Editing an antibody against small nuclear ribonucleoprotein G

The target was small nuclear ribonucleoprotein G, one of the Sm proteins that form a ring around spliceosomal RNAs. Its site combined strand residues with adjoining loop and helix residues, and the binder was an antibody Fv.

Target sequence: MSKAHPPELKKFMDKKLSLKLNGGRLVQGILRGFDPFMNLVIDECVEMATSGQQNNIGMVVIRGNSIIMLEALERV

Starting design: VH: QVQLQESGPGLVKPSQTLSLTCSFSGFSLDDEGIYVGWIRQPSGKGLEWLAYIGYKDKKSYNPSLKSRLTISKDTSKNQVSLKITSVTAADTAVYFCARRYGLILDYWGQGTLVTVSS VL: DIQMTQSTSSLSASVGDRVTITCRASQRIGVAVAWYQQKPGKAVKLLIYYAVILFSGVPSRFSGSGSGTDYTLTISSLQQEDFATYFCQQSRSEPLTFGQGTKLEIK

Backbone model:
């Protein structure tokens, strides 16, 4: 599992993703946009708390340099 | 380098059809996720999005103007055209074309003034 | 339709000033906001996209913030070349809509 480059991100548009971020944070949401530096726009973004609680954080930008791992949760 | 340039008639009489052409370089409308669109600005007023066209001839129009707008492309010439029928003085504006990549209008032309007058 | 409102149409400032330009959306649009700079007779320039990301080649004195309905563009130390009109734009839903613009003038 590895970071995807921006051209590869085209196939993930409008797909639900799981993102592992720096600091052990895990978020899931729908890819709505990206740029050449892997900054991502994630809609319906949910952060998975260590308690198991899911926190809805809406539409957010995930900075490319904070992404450790990206995984599609649906067929691409 | 991405560049866009508008060309248009300058002056159009009321009730006629306004035709605009956007010529661009540095990218192709065959590129997935790429669109070219039109935005206009009446004197001293805000910007109004009109339409865009992209990969596989995907089109979108501003609903308030849709009945009068036709957008088309010629991929081999790197051109996008917009027609606005039945023009009135309210269509007097500077017309811009711009590239859309994802959610971003990242490169714009300089604009071309079109005046609708008798 | 989502309306974008820039309540200040004109703002006077001096070189070296910190300037803040605001924009409000009529509903929550998340980060689907961009900021543009317009000078007469020149191509419009993208400054900030996704509410907070600096476009390539734009000086670092420009920054953006906001994620709900209230958005700001900040110029940390105004330069002579920054006197222009600034527009916000939402891309959450069609029709794409723009703020009315804020003209930044030399004091």
């Amino acid at each position: 599992m590895s970071k995807a480059h921006p051209p590869e991100l085209k196939k993930f548009m409008d797909k639900k993703l799981s993102l592992k971020l720096n600091g052990g944070r895990l978020v899931q949401g729908i890819l709505r946009g990206f740029d050449p530096f892997m900054n991502l726009v994630i809609d319906e973004c949910v952060e998975m708390a260590t308690s198991g609680q899911q926190n809805n954080i809406g539409m957010v930008v995930i900075r490319g340099n904070s992404i450790i791992m990206l995984e599609a949760l649906e067929r691409v | 380098q991405v560049q866009l340039q508008e060309s248009g008639p300058g002056l159009v009489k009321p009730s006629q059809t306004l035709s605009l052409t956007c010529s661009f370089s540095g990218f192709s409308l065959d590129d997935e996720g790429i669109y070219v669109g039109w935005i206009r600005q009446p004197s001293g007023k805000g910007l109004e999005w009109l339409a865009y066209i992209g990969y596989k001839d995907k089109k979108s129009y501003n609903p308030s103007l849709k009945s009068r707008l036709t957008i088309s492309k010629d991929t081999s010439k790197n051109q996008v055209s917009l027609k606005i029928t039945s023009v009135t003085a309210a269509d007097t504006a500077v017309y811009f074309c711009a590239r859309r990549y994802g959610l971003i209008l990242d490169y714009w032309g300089q604009g071309t003034l079109v005046t609708v007058s008798s | 339709d989502i309306q974008m409102t820039q309540s200040t149409s004109s703002l006077s400032a001096s070189v070296g000033d910190r300037v803040t330009i605001t924009c409000r959306a009529s509903q929550r649009i998340g980060v689907a906001v961009a900021w543009y700079q317009q000078k007469p007779g020149k191509a419009v320039k993208l400054l900030i996209y996704y509410a907070v990301i600096l476009f390539s080649g734009v000086p670092s004195r420009f920054s953006g913030s906001g994620s709900g309905t209230d958005y700001t563009l900040t110029i940390s130390s105004l330069q002579q070349e920054d006197f222009a009109t600034y527009f916000c734009q939402q891309s959450r839903s069609e029709p794409l809509t723009f703020g009315q613009g804020t003209k930044l003038e030399i004091k």

Binder residues carry H: for the heavy chain or L: for the light, numbered sequentially along each chain, and target residues have no prefix. The site comprised R32, G33, F34, D35, N39, V41 and V61 in strands, M13, P36, F37, M59 and R63 in loops, and the helical P6, P7 and K10.

Every structure and every effect on binding came from computation, with no experiment behind it. Each variant was made from the running best, initially the starting design, and compared with it.

The first variant paired L:V31L in CDR-L1 with L:R92Y in CDR-L3. The valine had rested against V41, M59, V60 and V61, while the arginine formed a salt bridge with D43 and touched M59. Predicted affinity decreased, and the complex could not be modelled reliably. Crowding by the leucine or loss of the charge pair could have been responsible, but the edits were not separated.

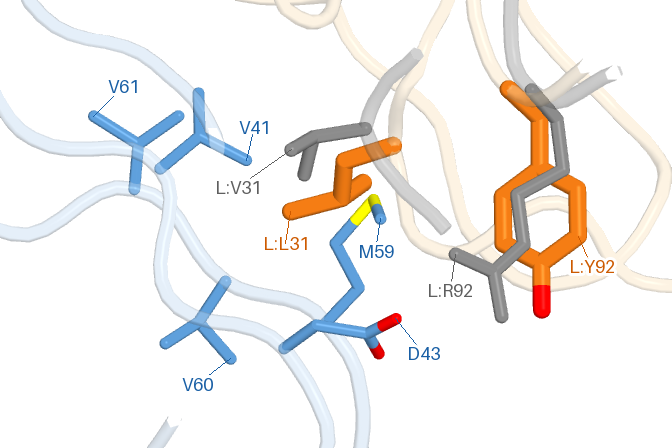
L:V31L and L:R92Y are laid onto the earlier pose, with old side chains gray, new ones orange, and the target's V41, D43, M59, V60 and V61 blue. Each close-up shows one of several predicted models, with close polar atoms joined by dashes; the text goes by what most predictions agree on, which may be fewer bonds.

L:G30V replaced a CDR-L1 glycine that only grazed M59. This variant was predicted to bind more weakly. Its placement on the target was uncertain, though a branched side chain may have restricted a loop shape that glycine allowed.

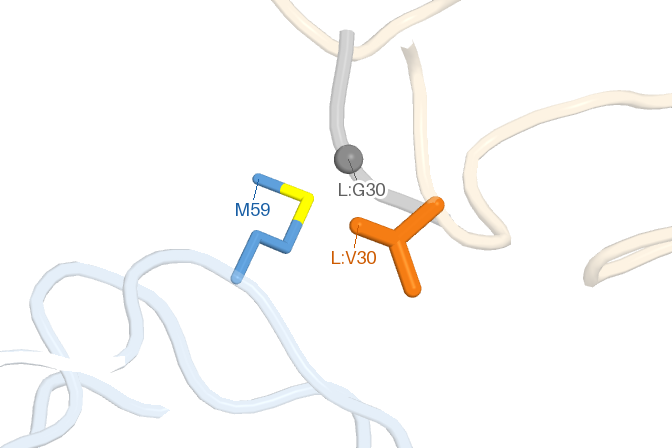
L:G30V is shown beside the target's M59.

L:Y50H changed a CDR-L2 tyrosine that lay against G33, F34, V41 and V61 and hydrogen-bonded to the F34 backbone. The edit was expected to hurt. No dependable pose emerged, but the smaller, more polar histidine probably could not both cover that surface and reach the backbone.

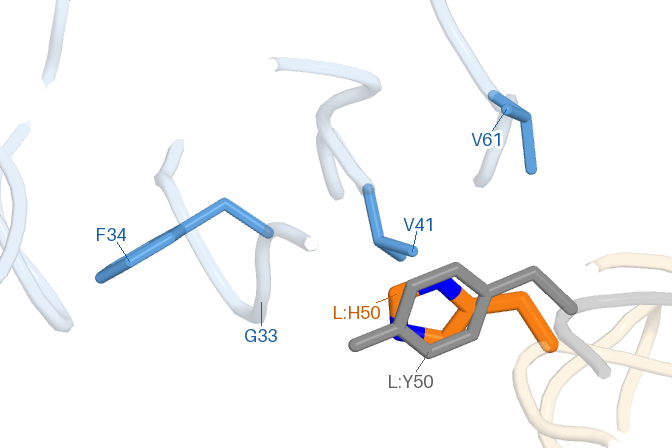
L:Y50H is shown with the target's G33, F34, V41 and V61.

L:A32L enlarged a CDR-L1 alanine that scarcely reached M59. Predicted affinity increased greatly, and this variant became the running best. The leucine packed against V41 and M59, probably filling hydrophobic space that a methyl group had left open. The gain came even though L:R92 lost its contact with M59 and now sat near the like-charged R32.

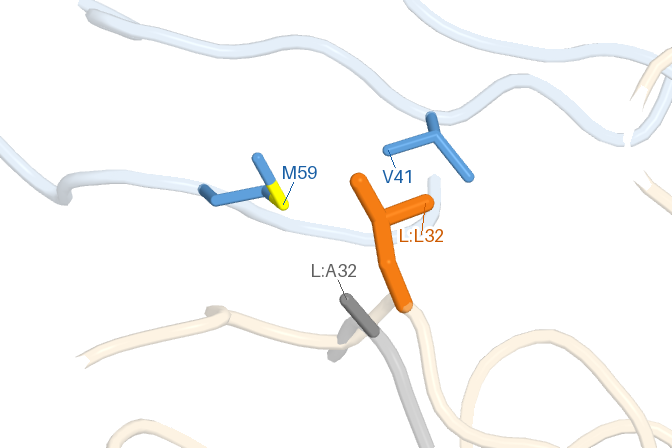
L:A32L is shown with the target's V41 and M59.

L:G30A added just a methyl group to the glycine at the edge of M59. It was predicted to be strongly deleterious, and the model gave no trustworthy pose. So large a cost for so small an addition suggested that the loop needed either glycine's backbone freedom or its lack of bulk.

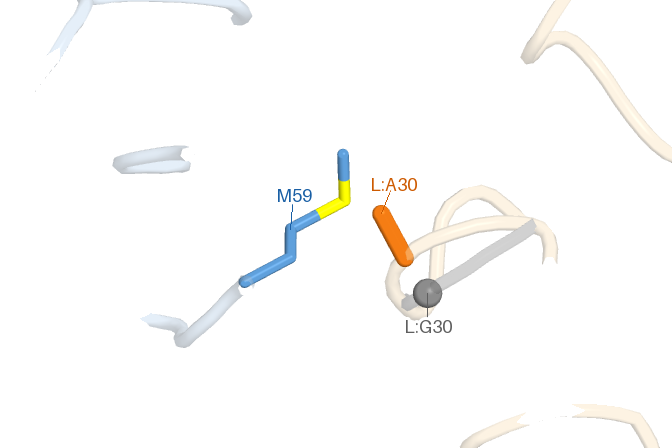
L:G30A is laid onto the earlier pose beside the target's M59.

H:G102N altered a CDR-H3 glycine with no consistent target contact. The variant was predicted to bind more tightly and became the running best, retaining L:A32L. The asparagine lay against F34, so the likely benefit was added contact with that aromatic residue from a position that had offered no side chain.

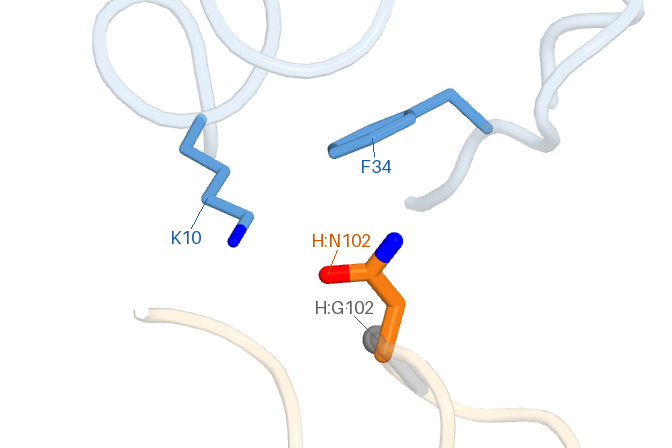
H:G102N is shown with the target's K10 and F34.

H:G33D in CDR-H1 came together with L:Y50L. The glycine had brushed K10, and the tyrosine had covered the target's G33, F34 and V41 while bonding to the F34 backbone. Predicted affinity decreased sharply. The aspartate only skimmed the target's H5, and the leucine touched V41 and V61. H:E32 gained a salt bridge with K10, but H:N102 lost F34, L:V52 lost V61 and L:I53 lost N39. Removal of the tyrosine's ring and hydroxyl was a plausible cause, consistent with L:Y50H, although the aspartate may have contributed.

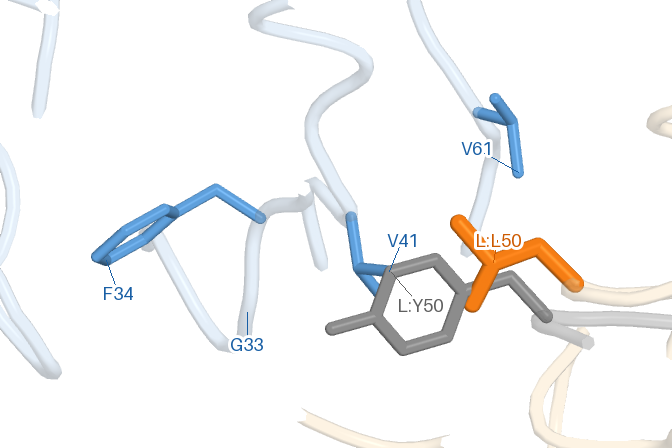
L:Y50L is shown with the target's G33, F34, V41 and V61.

L:Y49H edited a framework tyrosine that both packed against D35 and hydrogen-bonded to it. The variant was predicted to bind much more weakly. Histidine kept the hydrogen bond but not the packing, and L:V52 lost its backbone hydrogen bond to R63 as L:I53 came against that residue. The larger ring apparently mattered as well as the polar contact, perhaps by positioning the adjacent CDR-L2.

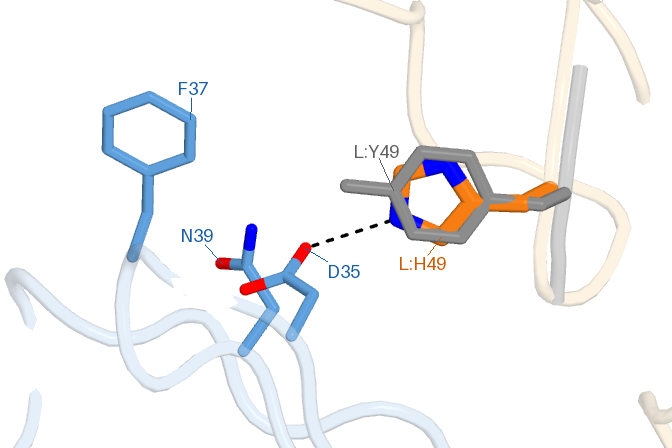
L:Y49H is shown with the target's D35, F37 and N39.

L:V52E put a negative charge in CDR-L2, where valine had touched V61 and bonded through its backbone to R63. The edit was predicted to be deleterious. Glutamate preserved both contacts and added a salt bridge with R63, so the contacts did not explain the result. One possibility was that stripping water from the carboxylate cost more than the bridge returned.

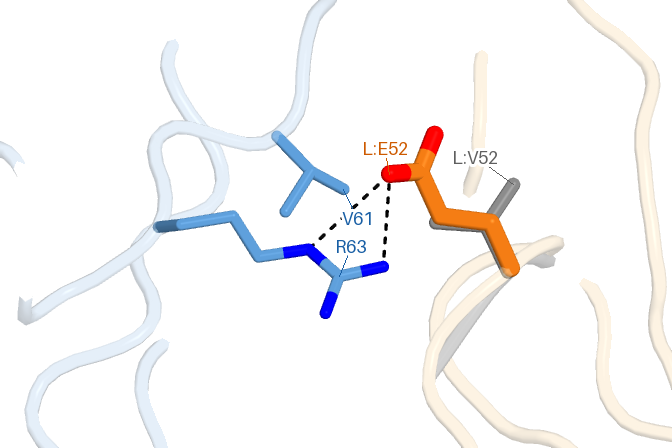
L:V52E is shown with the target's V61 and R63.

L:G30F placed an aromatic ring where glycine had made only glancing contact with M59. Predicted affinity decreased. The phenylalanine met V60 in a shifted pose, in which H:Y55 hydrogen-bonded to D14, H:K58 formed a salt bridge with it, and H:N102 touched the target's G33. Meanwhile H:Y101 left P36, and L:V31 left V41 and M59. The new contacts seemingly did not repay the lost hydrophobic packing.

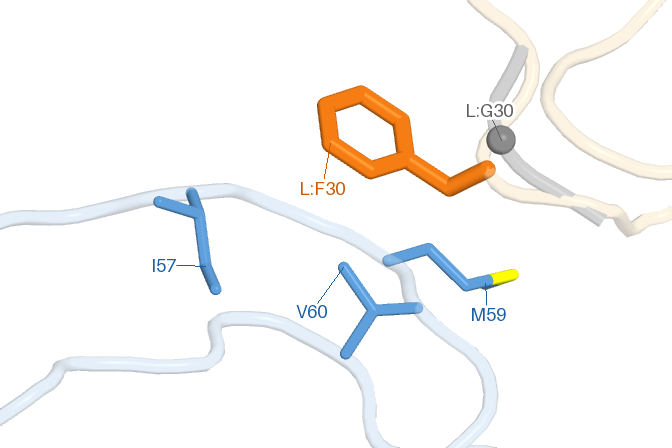
L:G30F is shown with the target's I57, M59 and V60, with the old binder laid onto the new pose.

H:Y35R exchanged a CDR-H1 tyrosine that had no stable contact with the target. It was predicted to be neutral and was not carried forward. The arginine found no lasting partner either, which probably explained why such different chemistry mattered so little.

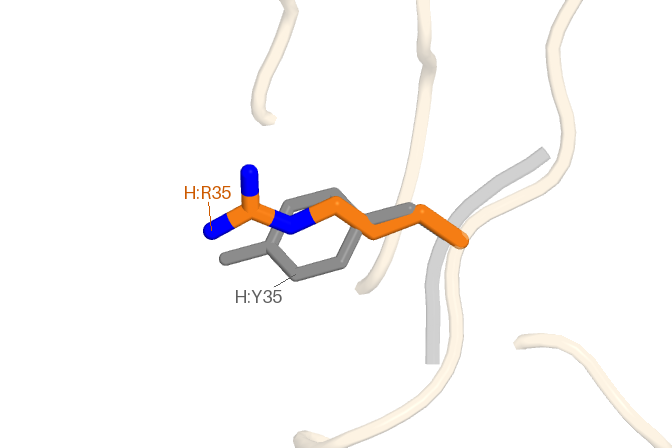
H:Y35R is shown with no target residue close enough to be drawn.

L:I53R replaced a CDR-L2 isoleucine seated against N39 and V61. This was expected to hurt badly. The arginine formed a salt bridge with D35 and leaned on F37, and the pose moved. H:N102 gained contact with the target's G33 and a hydrogen bond to the F34 backbone, and H:L103 reached R32, but H:Y101 lost P36 and L:V31 lost V41 and M59. The long, charged side chain appeared incompatible with the original fit.

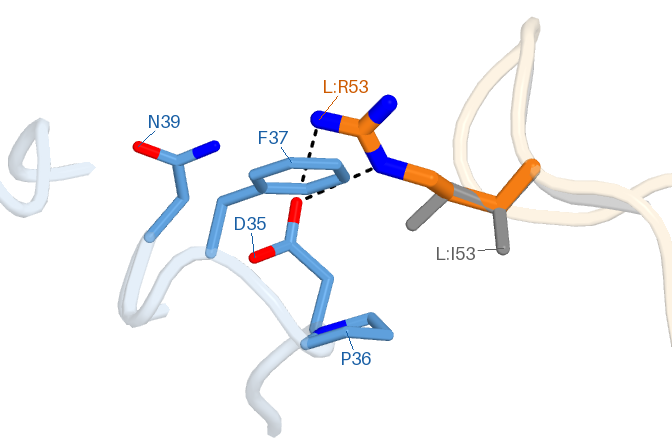
L:I53R is shown with the target's D35, P36, F37 and N39, with the old binder laid onto the new pose.

L:G30K gave a flexible, positive side chain to the glycine bordering M59. The variant was predicted to bind far more weakly. Lysine hydrogen-bonded to the I57 backbone and touched V60 in a displaced pose. H:K58 paired with D14, and H:N102 engaged the target's G33 and the F34 backbone, while H:Y101 again lost P36 and L:V31 lost V41 and M59. With small, branched, aromatic and charged replacements all disfavored, the position seemed to need glycine itself.

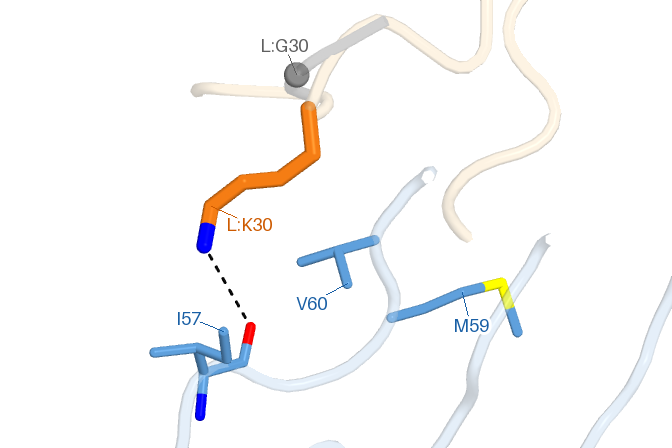
L:G30K is shown with the target's I57, M59 and V60, with the old binder laid onto the new pose.

L:I29W enlarged a CDR-L1 isoleucine that had marginal contact with M59. Predicted affinity decreased steeply. Tryptophan touched M59 just as lightly, leaving no explanation in the contacts. Its bulk may have disturbed the loop that presented L:V31 and L:L32.

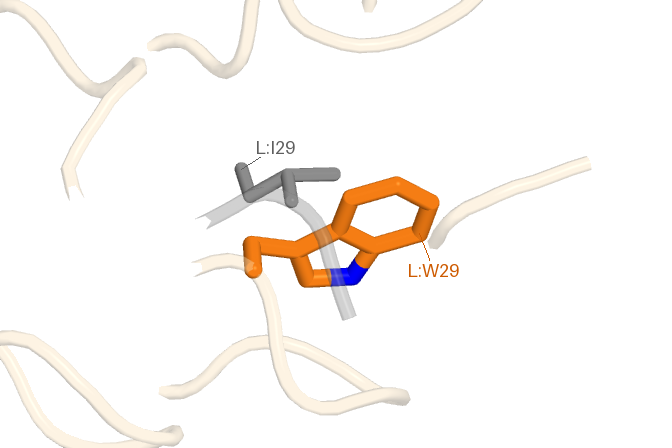
L:I29W is shown with no target residue near enough to be drawn.

H:Y101F removed the hydroxyl from a CDR-H3 tyrosine lying against D35 and P36. Predicted affinity was essentially unchanged, and the running best kept its tyrosine. Phenylalanine held P36 but not D35, suggesting that the hydroxyl and that contact added little.

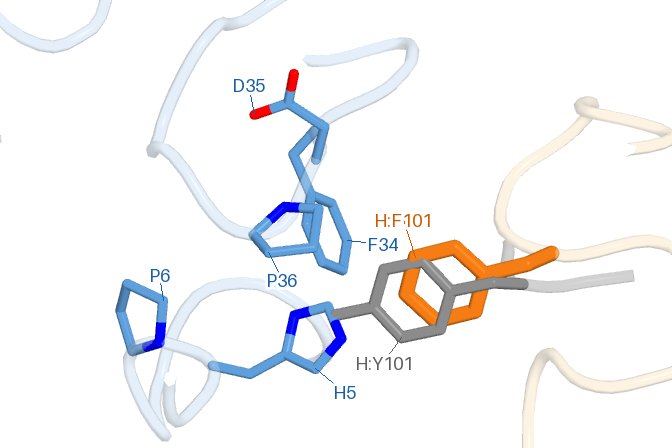
H:Y101F is shown with the target's H5, P6, F34, D35 and P36.

H:G33V was combined with L:L96W in CDR-L3. The glycine had only brushed K10, and the leucine had no persistent target contact. The pair was predicted to be beneficial and gave a new running best. Valine packed against F34, while tryptophan made no regular contact. H:Y35 gained a hydrogen bond to K10, H:Y101 reached F34, and H:N102 bonded to the F34 backbone, although L:V52 lost its backbone bond to R63. Closer enclosure of F34 was a likely reason, but the tryptophan could have acted indirectly, so neither edit could be credited alone.

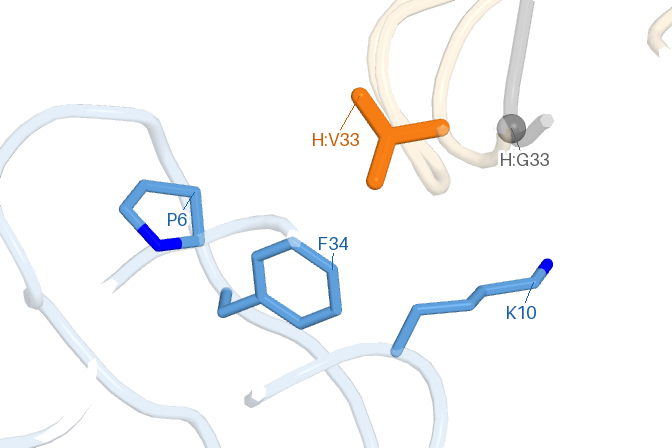
H:G33V is shown with the target's P6, K10 and F34.

That variant was the best overall, carrying L:A32L, H:G102N, H:G33V and L:L96W. It was predicted to bind far more tightly than the starting design, and its interface was modelled with confidence.

Final design: VH: QVQLQESGPGLVKPSQTLSLTCSFSGFSLDDEVIYVGWIRQPSGKGLEWLAYIGYKDKKSYNPSLKSRLTISKDTSKNQVSLKITSVTAADTAVYFCARRYNLILDYWGQGTLVTVSS VL: DIQMTQSTSSLSASVGDRVTITCRASQRIGVLVAWYQQKPGKAVKLLIYYAVILFSGVPSRFSGSGSGTDYTLTISSLQQEDFATYFCQQSRSEPWTFGQGTKLEIK

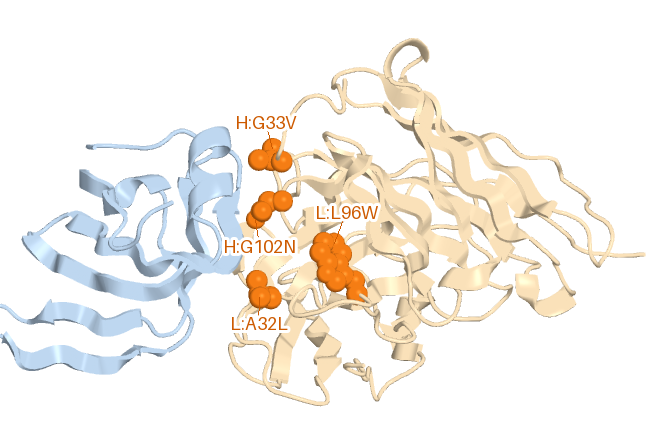
The whole final complex is shown with the target pale blue, the binder pale orange, and side chains that differ from the start as orange spheres.

The predictions favored a binder that covered two neighboring parts of this target. On the hydrophobic patch of V41, M59 and V61, they favored aliphatic side chains: L:V31, L:V52, L:I53 and, in place of alanine, the longer L:L32. Along F34, D35 and P36, they favored the tyrosines L:Y49 and L:Y50, each combining packing with a hydrogen bond, and the small, polar H:N102 against F34. Either tyrosine or phenylalanine served at H:101, and the nonpolar H:V33 was favored in company with L:W96.

The predictions argued against shrinking either of those light-chain tyrosines, adding any tested side chain to L:G30, putting a bulky ring at L:I29, or introducing the charges of L:V52E and L:I53R. New salt bridges appeared repeatedly in variants with lower predicted affinity, whereas the favored designs kept the existing pose and added close packing around V41, M59 and F34.